Client: How does an antibody grip a site where exposed hydrophobic side chains sit beside a cluster of carboxylates? That is the problem on this acyl carrier protein from Flavobacteriaceae.

The target: MDTLKILDTIKDGLLDSIPNIAKEQIQLEAHLKNDLGIDSLSSMFFLTYLEDHIHGFEVNADTIEARHFNTLQTIYDYVLSELKVNTSVSVH

The starting Fv: VH: QVQLQESGPGLVQPSQSLSITCTVSGFPFLPFRLHWVRQSPGKGLEWLGVIRHSGITNYNAAFISRLSISKDNSKSQVFFKMNSLQTNDTAIYFCVRREAFLPYSVYWGQGTLVTVSA VL: DVLMTQTPLSLPVSLGDQASISCRSSQTLLRSNGNRGLEWYLQKPGQSPKLLIYKVSNRASGVPDRFSGSGSGTDFTLKISRVEAADLGVYYCFQKSWDSSTFGGGTKLEIK

A model of the two together, with the target as the first chain:
């Protein structure tokens, strides 16, 4: 499991799902709502993008919480946790 | 609300190609995946493949050499093409819509009968 | 691909009987998040299949509570506590995964 490839896929998912953002805005600390403008509809398309492109990943209704949509870091950590990847990787 | 309509040729001769169009209506803002399933006489249901919202496809290994699935989002249509048909490909072909992360959200078309006969 | 073996192929019953249908996968269906993509469908003559059970044990909308699903990573069971005429038809188990999906061979529930 390549965690850096997963992170890049998550960034591409945000680009695909949220109109009028640029890849350089998508940093680990970026707030998905306040900085990037995610809403209920774009979050559905974003999660769909992740399920389509990340092998073995599916959203789990029992574990997904609003806090996971706070930042790129928090949704990245959620995806890794659901895949049972035990590596905490800070992307610089 | 969600409606799926398969449109296919009915009768196909052996060695020819099969093309079926699935026209999808209903909740156009929701992401979905479109599966193809067939049911042949004397056999049960067979999963043939899927096209995801993003356009990524996966196929049943037994069909991958002769099957392609594509779509046109602007027309809300999904296209099924299978080459080199034989009489044992005679079946009812279904398109099946599943919405992402809603496991109970499954919608079946009525199916279209395709007969492969010399 | 994952093979789904369904037994019995035919299950003759009297109305009011309990019925039990088994489905076994060639590989574990248990995902890393603990979910299992195992479903049950009923197809009545002349109709498209209808979802009965998703994620092993969850009944779809409108499915009576006399239908119950259970299972392990590879062994799954659909039970009908009191068979009614509307329950007759062919039952299919179905596994779905990221790579592929597979139906079982079907079980015909029919009157003795």
């Amino acid at each position: 499991m390549d965690t850096l490839k997963i992170l890049d896929t998550i960034k591409d998912g945000l680009l695909d799902s949220i109109p009028n953002i640029a890849k350089e805005q998508i940093q680990l600390e970026a707030h998905l709502k306040n900085d990037l403008g995610i809403d209920s509809l774009s979050s559905m398309f974003f999660l769909t993008y992740l399920e389509d492109h990340i092998h073995g990943f599916e959203v789990n209704a029992d574990t997904i919480e609003a806090r996971h949509f706070n930042t790129l870091q928090t949704i990245y950590d959620y995806v890794l946790s659901e895949l049972k990847v035990n590596t905490s990787v800070s992307v610089h | 609300q969600v409606q799926l309509q398969e449109s296919g040729p009915g009768l196909v001769q052996p060695s020819q190609s099969l093309s079926i169009t699935c026209t999808v209506s209903g909740f156009p803002f929701l992401p979905f995946r479109l599966h193809w399933v067939r049911q042949s006489p004397g056999k049960g249901l067979e999963w043939l493949g899927v096209i995801r919202h993003s356009g990524i496809t996966n196929y049943n290994a037994a069909f991958i050499s002769r099957l392609s699935i594509s779509k046109d989002n602007s027309k809300s249509q999904v296209f099924f093409k299978m080459n080199s048909l034989q009489t044992n490909d005679t079946a009812i072909y279904f398109c099946v819509r599943r919405e992402a992360f809603l496991p109970y959200s499954v919608y079946w078309g009525q199916g279209t009968l395709v007969t492969v006969s010399a | 691909d994952v093979l789904m073996t369904q037994t019995p192929l035919s299950l003759p019953v009297s109305l009011g009987d309990q019925a039990s249908i088994s489905c076994r996968s060639s590989q574990t269906l248990l995902r890393s998040n603990g979910n299992r993509g195992l479903e049950w469908y009923l197809q009545k003559p002349g109709q498209s299949p209808k979802l009965l059970i998703y994620k092993v044990s969850n009944r779809a909308s409108g499915v009576p509570d006399r239908f119950s699903g259970s299972g392990s990573g590879t062994d799954f069971t659909l039970k009908i506590s009191r068979v009614e005429a509307a329950d007759l038809g062919v039952y299919y188990c179905f596994q779905k995964s990221w790579d592929s999906s597979t139906f079982g061979g079907g079980t015909k529930l029919e009157i003795k």

Consultant: It has to cover the greasy part while giving polar partners to any acids it buries. All structures and outcomes here come from computation, and no affinity is measured. Numbering is sequential along each chain; binder residues carry VH or VL, and the rest are the target's.

At the start, the VH loops lie along a helix running through M44, T48, E51 and D52, while VL CDR3 meets the adjoining loop at H55.

Client: What happens with VL R31D and VL K96R?

Consultant: Predicted affinity increases, and this variant becomes the current lead. VL R31 only grazes E58, and the aspartate makes no lasting contact. In CDR3, VL K96 has no steady partner, but the arginine forms a salt bridge with E58. Its longer reach is a plausible cause, though the mutations arrive together.

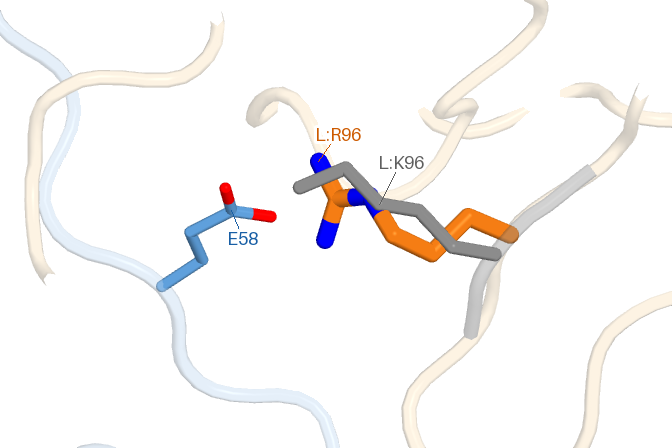
VL K96R beside target E58, with the old side chain gray, the new one orange and target residues blue. In every panel, a dashed line is a polar contact in that particular model; the text follows the consensus of the predictions, so the two can differ.

Client: What about VH L30I with VL W98V?

Consultant: That ranks worse. Either side chain at VH 30 rests against M44. VL W98, however, hydrogen-bonds to the E51 backbone and covers H55 and G56, while valine lacks a side-chain donor and hardly reaches the loop. VH R33 also loses its salt bridge to E51, although VH R52 gains a hydrogen bond to the D52 backbone.

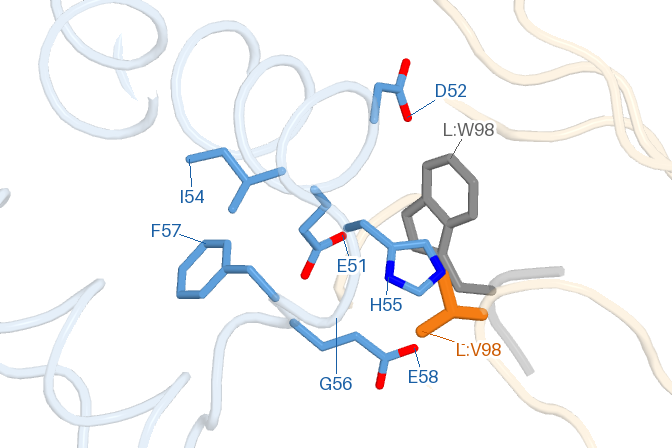
VL W98V with target residues E51 through E58.

Client: And VL D31Q plus VL S32G?

Consultant: The ranking is essentially unchanged, so the current lead stays. The glutamine just brushes V85, and glycine gives up the serine's faint touch on N60. Little is made or broken at this edge of CDR1.

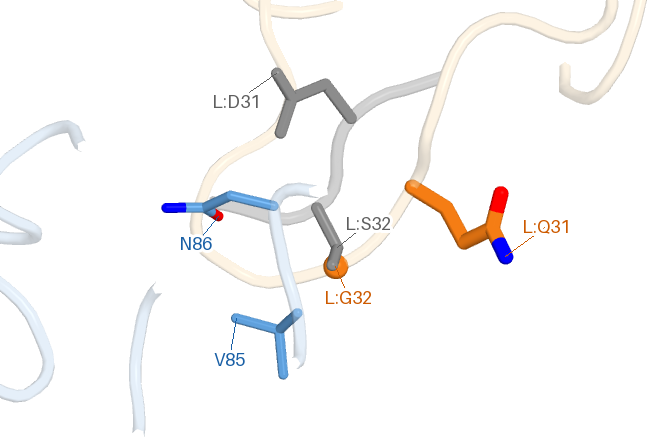
VL D31Q and VL S32G near target V85 and N86.

Client: How do VL S32Y and VL D99N fare?

Consultant: They are predicted to destabilize the complex. The tyrosine only skims E82, V85 and N86. The asparagine still lies against H55 but loses the hydrogen bond that VL D99 makes. A carboxylate may be the better acceptor for that histidine, though the tyrosine could share the blame.

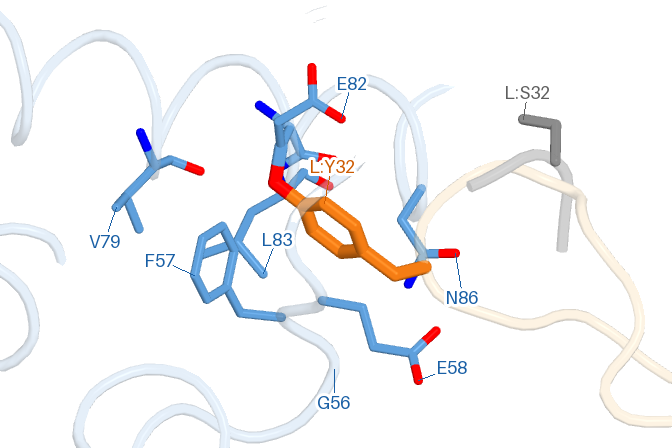
VL S32Y near target E58, E82 and N86, with the old binder overlaid on the new pose.

Client: Suppose we combine VL S32T and VL N33Q.

Consultant: Predicted affinity stays about level, and neither is kept. The threonine trades a glancing contact with N60 for a hydrogen bond to the E82 backbone and packing against K84. The glutamine, like the asparagine, only brushes the surface. An added peripheral hydrogen bond need not pay, perhaps because water serves as well.

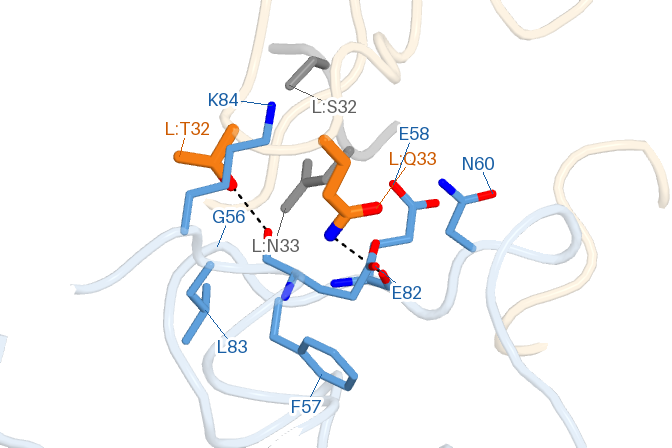
VL S32T and VL N33Q near target N60, E82 and K84.

Client: What do VH S54P and VL D99R do?

Consultant: This variant ranks far worse, and no reliable binding mode emerges. In the current lead, VH S54 hydrogen-bonds to D52 through both backbone and side chain; proline has neither an amide hydrogen nor a hydroxyl. Arginine reverses the charge facing H55. Either could be disruptive, but that is inference from the old contacts alone.

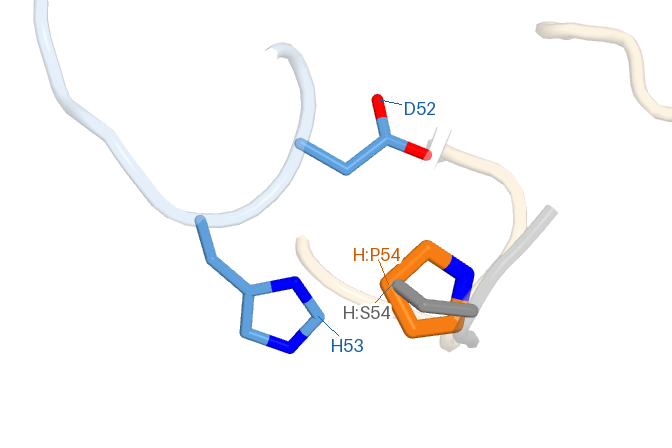
VH S54P beside target D52 and H53.

Client: Take VH P31I and VH F32L, both in CDR1.

Consultant: Predicted affinity decreases. VH P31 sits against F45 and T48, whereas isoleucine meets M44 and F45. Neither residue at VH 32 holds a steady contact. VH L30 also comes off M44, and VH F101 off E51, suggesting that the original pair helps shape the loop.

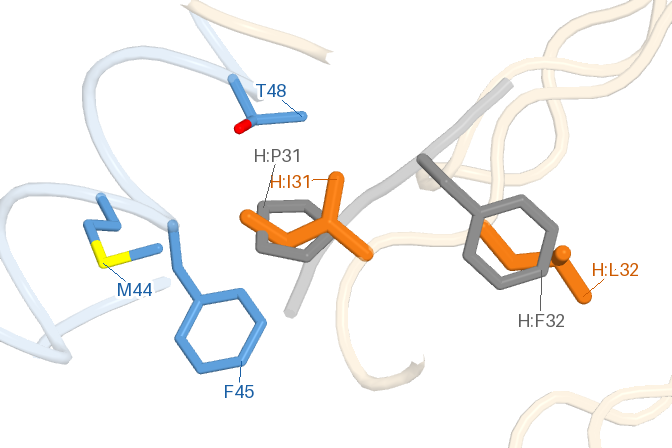
VH P31I and VH F32L with target M44, F45 and T48.

Client: What if VL W98V is paired with VH L30Y?

Consultant: The variant ranks worse. Tyrosine keeps the M44 contact, while valine again forfeits the E51 backbone hydrogen bond and most of the loop packing. The salt bridge from VH R33 to E51 goes too. The same losses with two different residues at VH 30 point toward the missing tryptophan.

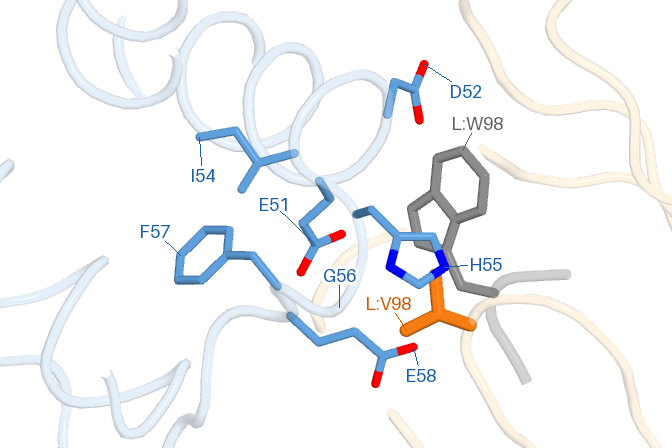
VL W98V against the target stretch from E51 to E58.

Client: How about VH F101L with VL D31I?

Consultant: Predicted affinity increases greatly, and both mutations join the current lead. In CDR3, VH F101 touches M44, L47, T48, E51 and V59. Leucine keeps M44, L47 and E51, and its neighbor VH A100 now settles on T48. The smaller side chain may let the loop seat better. VL 31 has no steady contact before or after, though losing a negative charge near an acidic target could help. The credit cannot be divided.

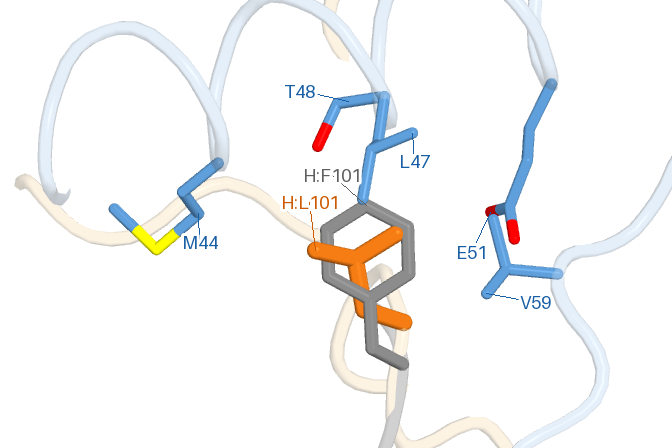
VH F101L among target M44, L47, T48, E51 and V59.

Client: In VH CDR2, what comes of VH R52W and VH I56V?

Consultant: They are predicted to destabilize the complex severely. Tryptophan lies against D52 as arginine does, but without the complementary charge, and the shorter valine nearly loses target H53. The pose shifts, breaking the salt bridge from VL R96 to E58 and a hydrogen bond that VL W98 makes to the I54 backbone in the current lead.

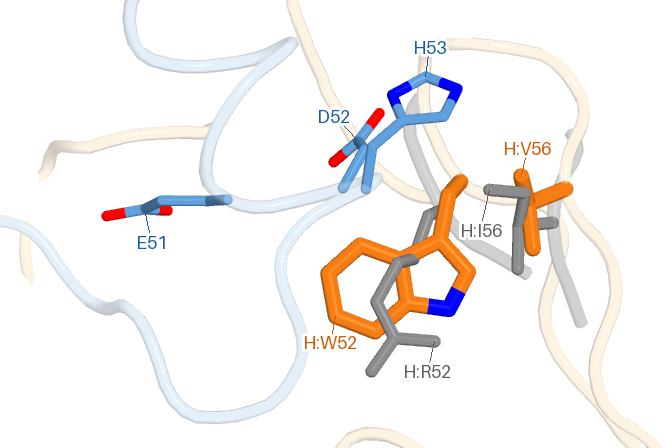
VH R52W and VH I56V with target E51, D52 and H53.

Client: And VH R52L together with VL R96Y?

Consultant: That ranks worse. Leucine still touches D52, but tyrosine finds no steady partner, so the E58 salt bridge disappears. The binder shifts, and VL W98 loses its bond to I54. Both mutations remove a positive charge facing an acid, so either may contribute.

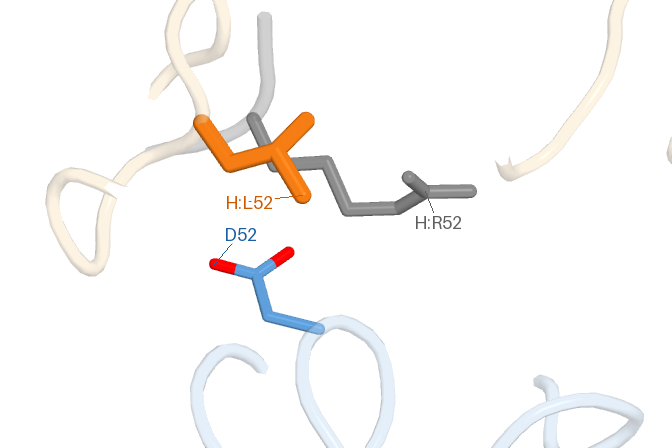
VH R52L next to target D52.

Client: What is the result of VH F29I and VL W98N?

Consultant: Predicted affinity decreases sharply. VH 29 is marginal to the interface either way. Asparagine, although a donor, reproduces neither of the tryptophan's backbone hydrogen bonds, to E51 and I54, and scarcely meets H55 and G56. As the pose moves, VH R33 loses E51 and VH P31 loses M44. Polarity alone seems no substitute for the indole's size and reach.

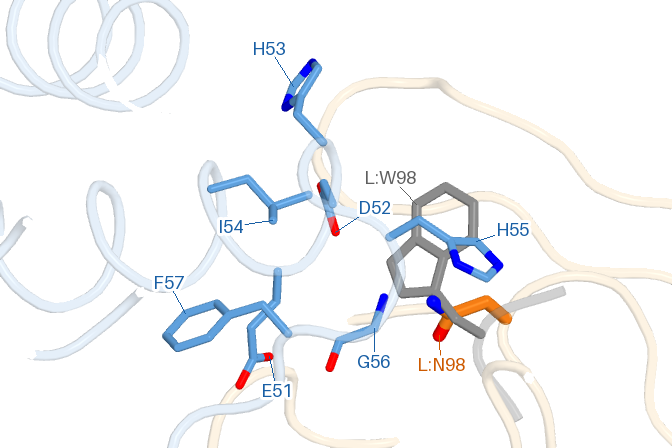
VL W98N with target residues E51 through F57.

Client: What about VH R52Y with the reversion VH L101F?

Consultant: It ranks far worse. Locally little changes: tyrosine rests on D52, and phenylalanine touches the same residues as leucine. But the binder moves, VH S54 loses its side-chain hydrogen bond and packing with D52, and VL K55 replaces VL R96 as the partner of E58. With VH 52 also altered, this does not isolate the leucine's value.

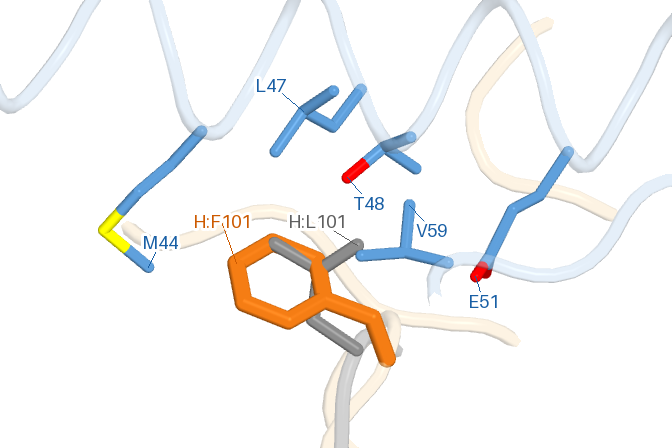
VH L101F with target M44, L47, T48, E51 and V59.

Client: How does VH R33Y do alongside VH I56V?

Consultant: The pair is predicted to destabilize the complex markedly. VH R33 forms salt bridges with both E51 and D52; tyrosine hydrogen-bonds to both but cannot offset their charge. Valine lets go of target H53, the pose shifts, and VH H53 loses its backbone hydrogen bond to D52. The lost charge is a likely cause, though VH I56V appears in both this and another steep drop.

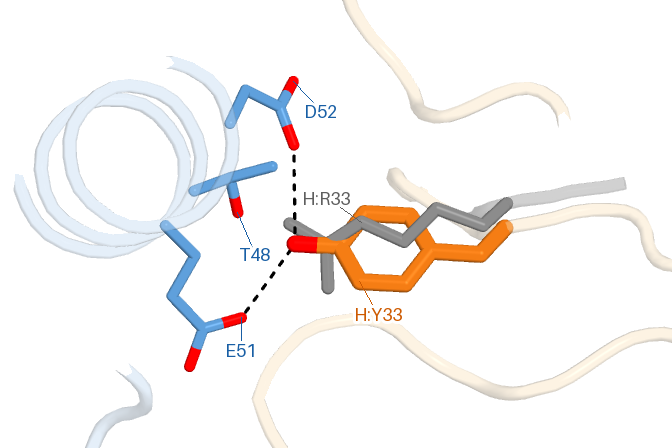
VH R33Y facing target T48, E51 and D52.

Client: Over in VL CDR2, what of VL K55S and VL S57R?

Consultant: The ranking holds about steady, and the current lead remains. Serine drops the lysine's light contact with N60 and D62, and VL 57 stays without a partner. Elsewhere VH R52 gains a salt bridge with D52, to no net benefit. Merely moving a positive charge along this loop appears to achieve little.

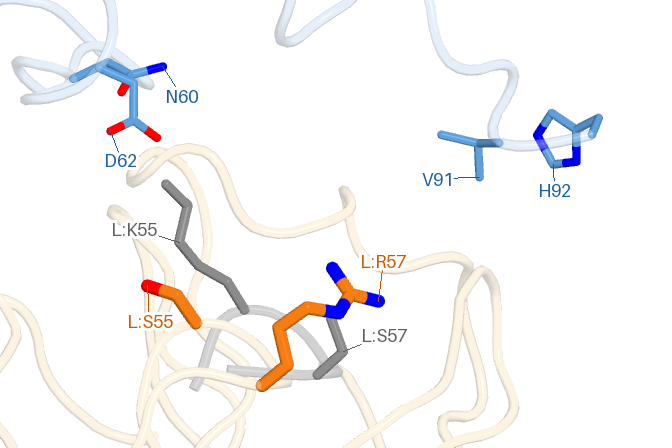
VL K55S and VL S57R with target N60, D62, V91 and H92.

Client: And VH R52W with VL I31D?

Consultant: Predicted affinity decreases. Tryptophan keeps the packing on D52, VL W98 also comes to touch D52, and VL 31 stays out of steady contact. The contacts don't explain the drop; making the binder more negative at both positions might.

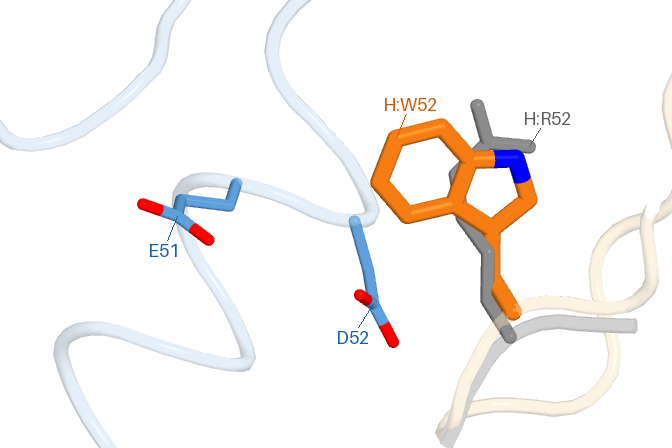
VH R52W beside target E51 and D52.

Client: What happens with VH R52Q and VL N35F?

Consultant: This variant ranks far worse. Glutamine still touches D52, and neither residue at VL 35 engages the target steadily. The pose shifts, costing VL W98 its I54 hydrogen bond and its packing on G56. Aromatic, aliphatic and neutral polar replacements for VH R52 all accompany losses, which suggests its charge matters, although none comes alone.

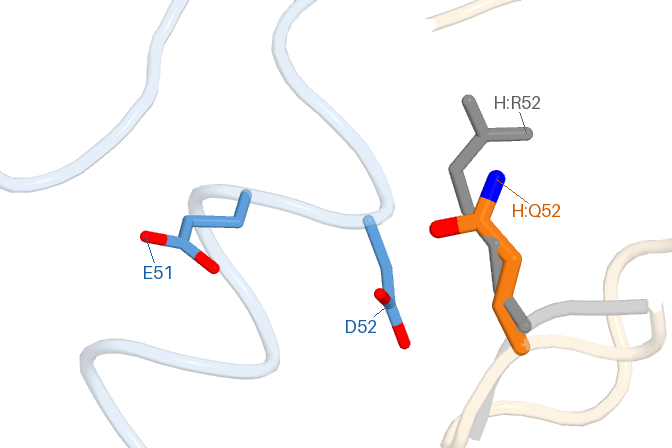
VH R52Q near target E51 and D52.

Client: Which design comes out on top?

Consultant: The one carrying VH F101L, VL R31I and VL K96R. It ranks far better than the start, and its interface is confidently predicted.

Its sequence: VH: QVQLQESGPGLVQPSQSLSITCTVSGFPFLPFRLHWVRQSPGKGLEWLGVIRHSGITNYNAAFISRLSISKDNSKSQVFFKMNSLQTNDTAIYFCVRREALLPYSVYWGQGTLVTVSA VL: DVLMTQTPLSLPVSLGDQASISCRSSQTLLISNGNRGLEWYLQKPGQSPKLLIYKVSNRASGVPDRFSGSGSGTDFTLKISRVEAADLGVYYCFQRSWDSSTFGGGTKLEIK

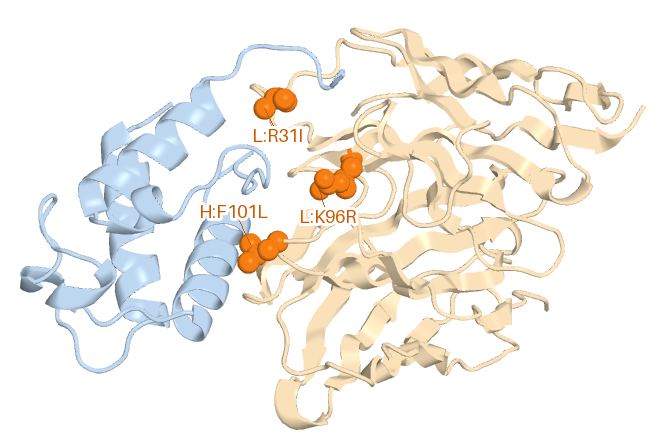
The whole final complex, with the target pale blue, the binder pale orange and side chains that differ from the start as orange spheres.

Client: So what does this target want from a binder?

Consultant: The predictions favor compact hydrophobic residues on the helix: VH L101 against M44 and L47, VH A100 on T48, and VH P31 over F45 and T48. For the acids, they favor arginines, with VH R33 bridging E51 and D52, VH R52 beside D52, and VL R96 reaching E58. They also favor the donors of VH S54 at D52, VH I56 against target H53, the large indole of VL W98 along the loop backbone, and the carboxylate of VL D99 at H55.

Since the mutations come in pairs, these preferences are inferences. Still, the predictions argue against neutralizing those arginines, shrinking VL W98 or putting proline at VH 54, and they show little reward for adding light contacts at the rim.